Scientist: The surface our minibinder covers on the TrfB transcriptional repressor protein domain-containing protein is an exposed strand edge and the helices beside it.

The target is MKLKRLSPDEFDSLPWMAKTRFHDQTWSILRAVLVDGRTQADVATEYGVSKQRVNSLMGDFKRNYIAQAAATSNAVVSVTLEMPEQLALEVAGLLDALKACTDEDKKTEALEKAQNAVRRATKLLKG

The starting binder is SESIDSTYRPYLAPKDDGDGYEPVGLITIEGPEKAVNRILSIVEEFAEYLGVKLKIYDDYRLQ

How do they fit together?

Colleague: Binder strands pair with the target strand running from Val76 to Pro84, while a binder helix lies against the target's helices. Every structure and outcome here is computed, with no affinity measured. Each variant is compared with the template, the best design so far.

Scientist: Binder Ala13 only grazes target Glu82. What does Ala13Glu do?

Colleague: Predicted binding is about the same, so the template stays. The glutamate brings a like charge near target Glu82, apparently at little cost.

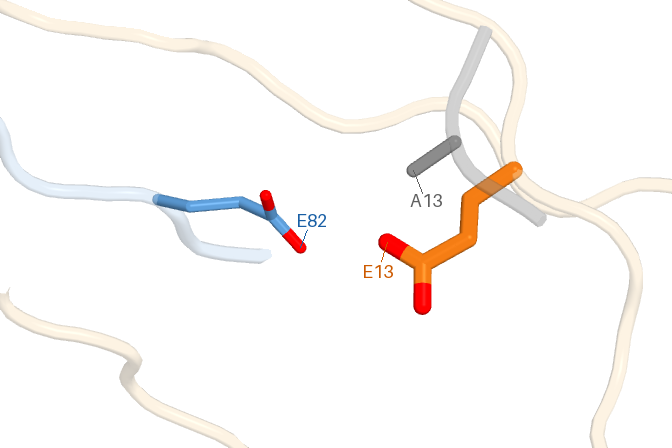
Ala13Glu beside target Glu82, with the old side chain gray, the new one orange and target residues blue. These views use one predicted model apiece and draw its polar contacts as dashes; only those that persist from model to model count as bonds in the text.

Scientist: And Lys34Arg, in the binder helix, where lysine brushes target Ser73?

Colleague: It is predicted to bind much as before and is set aside. Arginine just reaches target Ala70, so neither side chain seems to contribute much.

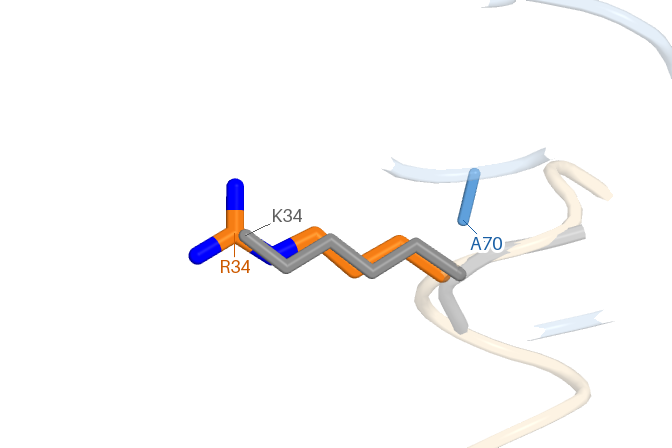
Lys34Arg near target Ala70, with the old binder laid onto the new pose.

Scientist: What about Leu26Gln+Lys55Arg? On the binder strands, Leu26 rests against target Thr80 and Glu82, and Lys55 forms a salt bridge and a backbone hydrogen bond with that glutamate.

Colleague: The prediction hardly moves, and neither swap is kept. Binder Gln26 gains a hydrogen bond to target Glu82, while binder Tyr57 loses one and Arg55 retains only the backbone bond. Gains and losses may cancel.

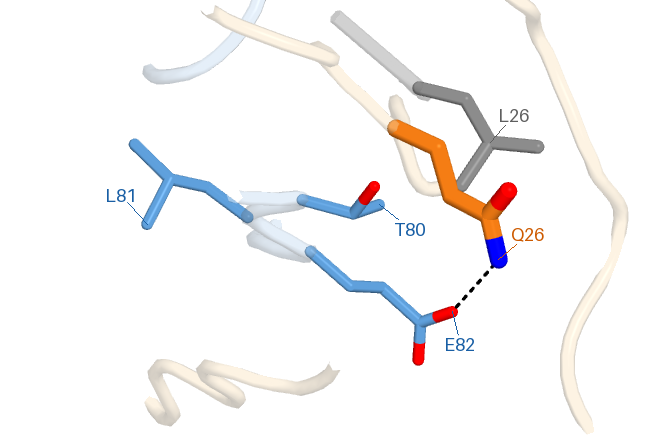
Leu26Gln with target Thr80, Leu81 and Glu82.

Scientist: Leu50, in the binder helix, leans on target Leu87. How does Leu50Asp fare?

Colleague: Expected binding is similar, and the template stands. Aspartate scarcely meets target Leu87, suggesting that this hydrophobic contact is dispensable.

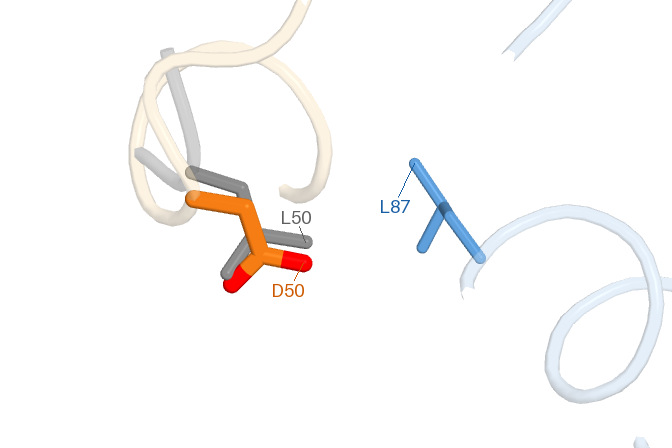
Leu50Asp beside target Leu87.

Scientist: A turn earlier, binder Phe46 sits against target Ala114 and Val118. What happens with Phe46Arg?

Colleague: This variant is predicted to bind more tightly and becomes the template. Arginine lies along target Leu87 and Val118 and forms a salt bridge with Glu90. It probably suits this spot because its carbon chain covers hydrophobic surface while its tip reaches an opposite charge. Binder Glu48 also gains a salt bridge to target Lys126.

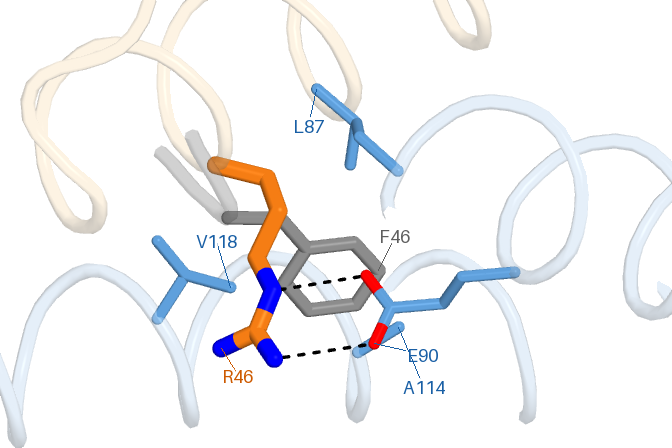
Phe46Arg among target Leu87, Glu90, Ala114 and Val118.

Scientist: How about Asp5Asn+Ile29Leu? Binder Asp5 has a salt bridge to target Lys99, and binder Ile29 pairs with the backbone of target Val79 and touches Leu95.

Colleague: No real change in binding is predicted, so both are left behind. The salt bridge disappears, while leucine keeps the strand pairing and adds packing against target Val79. The effects could be small or could offset each other.

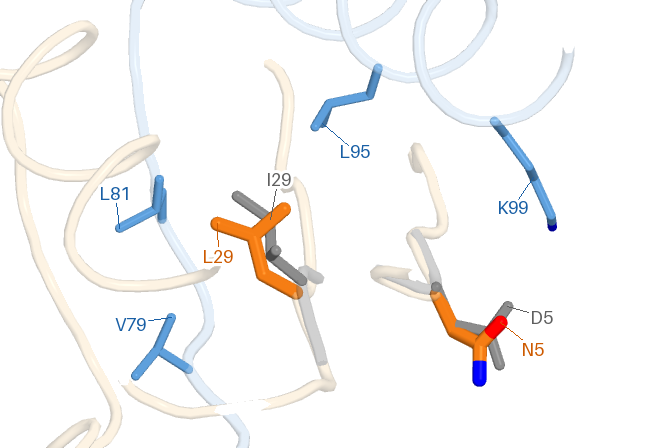
Asp5Asn+Ile29Leu with target Val79, Leu81, Leu95 and Lys99.

Scientist: Val43, in the binder helix, nestles among target Leu81, Met83 and Val91. What of Val43Met?

Colleague: It is predicted to bind far more weakly, so valine stays. Methionine touches the same residues, but binder Pro23 loses its backbone bond and packing with target Glu85, and binder Val24 loses target Met83. The longer side chain may overfill the pocket and pry that end of the sheet loose.

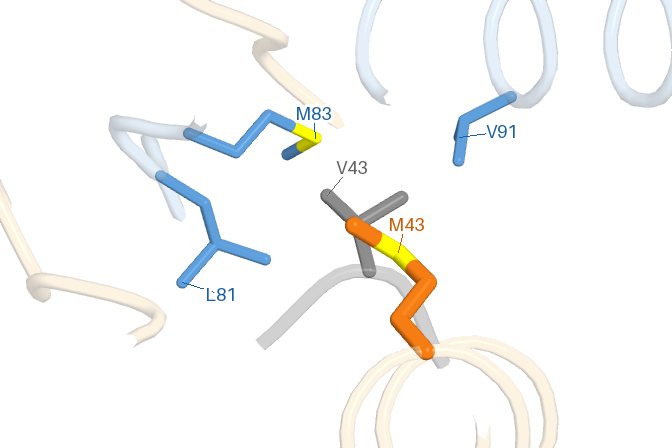
Val43Met among target Leu81, Met83 and Val91.

Scientist: And Arg61His, where arginine on the binder's last strand lies against target Val77?

Colleague: Computed binding stays level, and the swap is dropped. Histidine only skims target Val76, while binder Tyr60 trades target Ser78 for Val77, perhaps compensating.

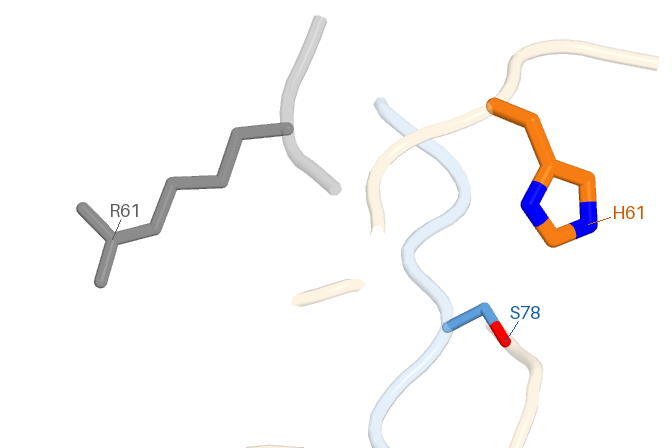
Arg61His near target Ser78, with the old binder laid onto the new pose.

Scientist: Thr28, on the binder's second strand, hydrogen-bonds to target Thr80. Does Thr28Leu matter?

Colleague: Hardly, by the prediction, and threonine remains. Leucine cannot make that bond and only brushes target Ser78, Val79 and Thr80, so the bond appears nonessential.

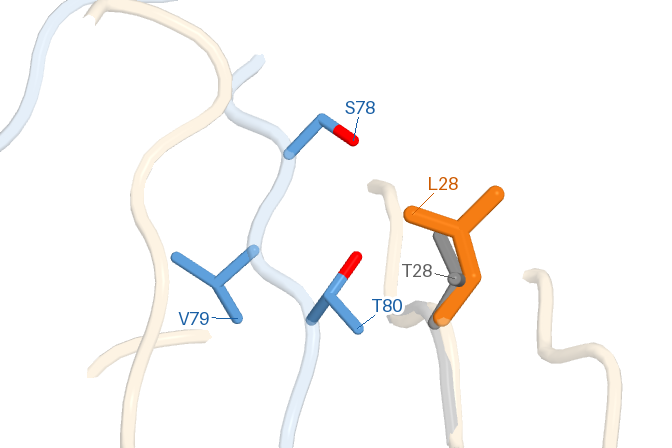
Thr28Leu with target Ser78, Val79 and Thr80, the old binder laid onto the new pose.

Scientist: In the binder helix, Ile39 contacts target Leu95 and Leu111. What follows from Ile39Lys?

Colleague: The variant is predicted to bind far more weakly and is discarded. Its placement is too uncertain to describe contacts. A likely cause is the cost of burying a charge among leucines.

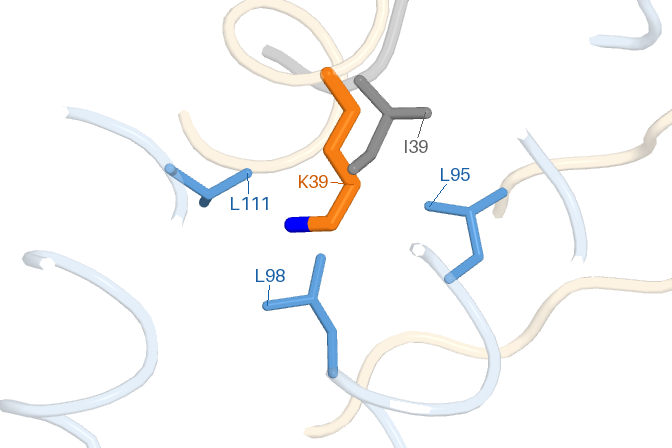
Ile39Lys with target Leu95, Leu98 and Leu111.

Scientist: Asp59, on the binder's last strand, makes only glancing contact with target Ser78 and Val79. What about Asp59Asn?

Colleague: With asparagine, the design is predicted to bind more tightly, making it the template. Binder Asn59 pairs with the backbone of target Ser78, hydrogen-bonds to Ser78 and Thr80, and rests against Val79. An uncharged amide can donate hydrogen bonds as well as accept them, which plausibly lets the strand settle closer.

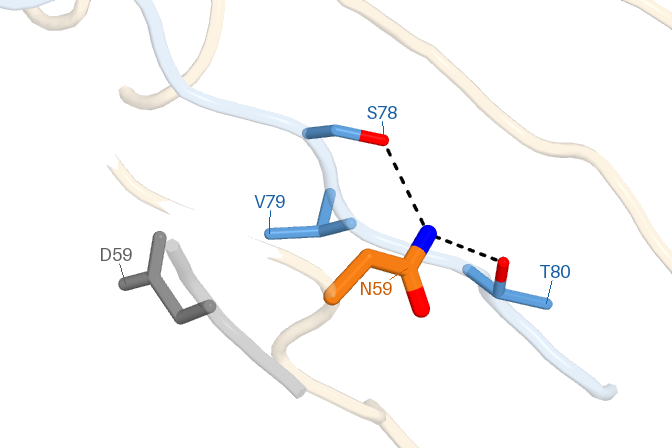
Asp59Asn with target Ser78, Val79 and Thr80, the old binder laid onto the new pose.

Scientist: Then Ile29Leu+Asn59Asp? Binder Ile29 now pairs with and lies against target Val79, and binder Asn59 has the bonds you describe.

Colleague: That combination is predicted to bind more weakly, so the template holds. Leucine adds contact with target Leu95, but aspartate gives up the bonds to target Ser78 and Thr80. Since position 59 matters on its own, the reversal is the likelier cause.

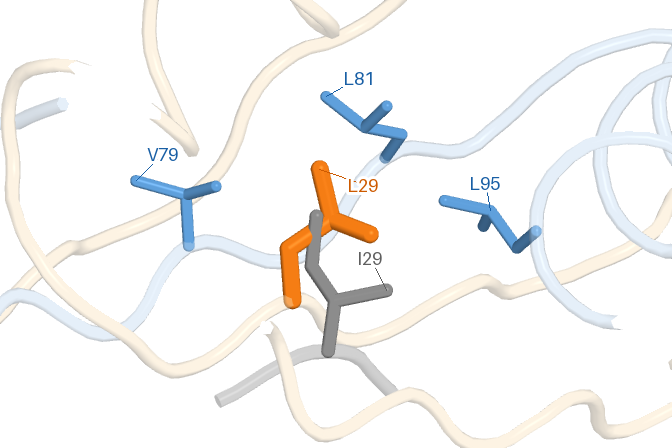
Ile29Leu with target Val79, Leu81 and Leu95.

Scientist: What does Glu2Leu+Glu45Asp do? Binder Glu2, in a loop, has no steady partner. Glu45, in the binder helix, touches target Arg63, hydrogen-bonds to Gln115 and forms a salt bridge with Arg119.

Colleague: It is predicted to bind more tightly, and both swaps enter the template. Binder Leu2 meets target Lys107 and Leu111 and makes a backbone hydrogen bond to Glu104. Binder Asp45 keeps its links to target Gln115 and Arg119, while binder Arg38 and Ser41 gain hydrogen bonds to that glutamine. The shorter acid may draw the helix closer, though this variant cannot separate the swaps.

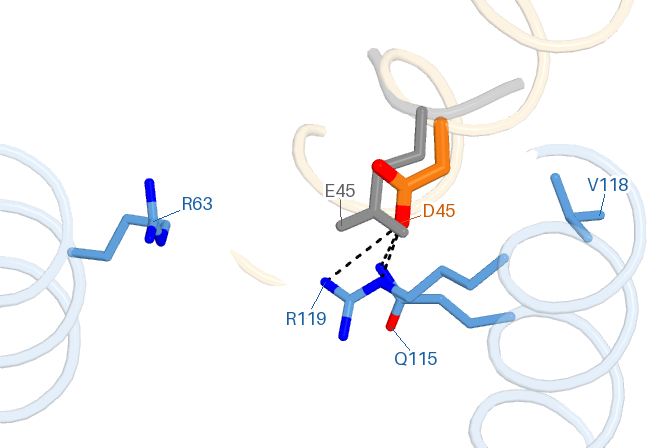
Glu45Asp with target Arg63, Gln115, Val118 and Arg119.

Scientist: Ala47, in the binder helix, just reaches target Leu87. How does Ala47Phe fare?

Colleague: Alanine stays, because this variant is predicted to bind far more weakly. The ring contacts target Met83 and Leu87, but binder Arg38 and Ser41 lose their bonds to target Gln115, and binder Val43 loses target Leu81. The bulk probably wedges the helix out of position.

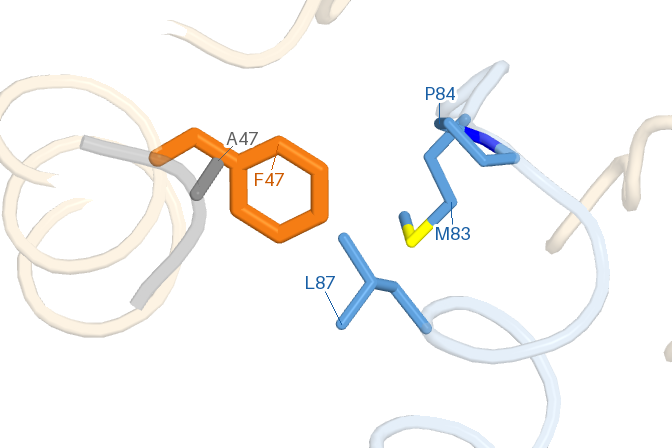
Ala47Phe with target Met83, Pro84 and Leu87.

Scientist: And Tyr49Glu, where the binder's tyrosine covers target Val118, Ala121 and Leu125?

Colleague: Modelled binding is comparable, so the template is unchanged. Glutamate loses target Leu125 but still touches Val118 and Ala121, suggesting that the ring is optional.

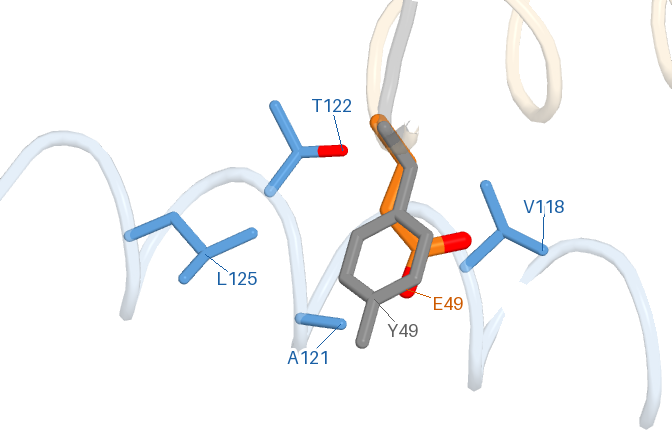
Tyr49Glu with target Val118, Ala121, Thr122 and Leu125.

Scientist: What about Leu2Glu, given the binder leucine's contacts with target Glu104, Lys107 and Leu111?

Colleague: It is predicted to bind about as tightly, and leucine is retained. Glutamate merely grazes target Glu104. Since undoing this swap costs so little, Glu45Asp probably accounts for most of the pair's gain.

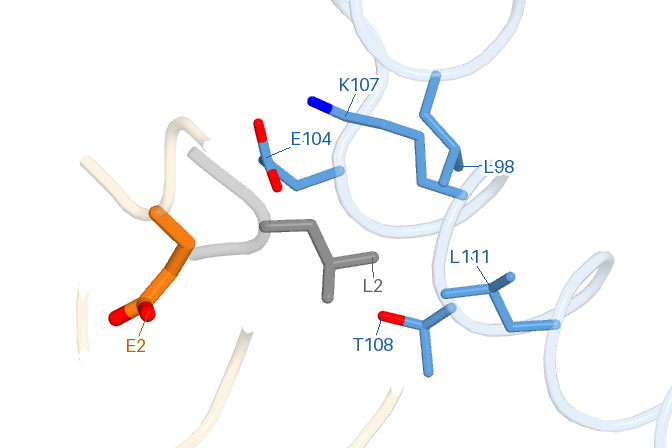
Leu2Glu with target Leu98, Glu104, Lys107, Thr108 and Leu111.

Scientist: Which design is best overall?

Colleague: The one carrying Glu2Leu+Glu45Asp+Phe46Arg+Asp59Asn. It is predicted to bind far more tightly than the start, with a confidently modelled interface.

Its sequence is SLSIDSTYRPYLAPKDDGDGYEPVGLITIEGPEKAVNRILSIVEDRAEYLGVKLKIYDNYRLQ

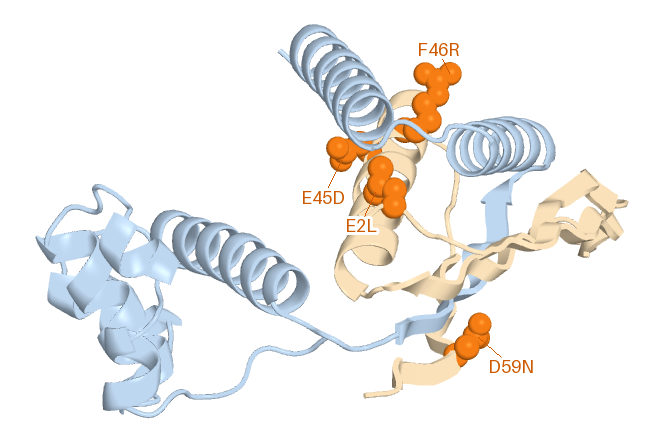
The final complex, with the target pale blue, the binder pale orange and side chains that differ from the start as orange spheres.

Scientist: So what does this target want from a binder?

Colleague: The predictions favor backbone pairing along both sides of the target strand, with asparagine rather than aspartate at binder position 59, facing target Ser78 and Thr80. On the binder helix, they favor hydrophobic Ile39, compact Val43 and small Ala47. Around that core, charges should meet their opposites: binder Arg46 with target Glu90, and probably the short binder Asp45 with target Arg119. Binder positions 2, 13, 28, 34, 49, 50 and 61 tolerate the swaps tried. What the predictions most disfavor is lysine among the leucines at position 39, and extra bulk at 43 or 47, even when it brings new contacts.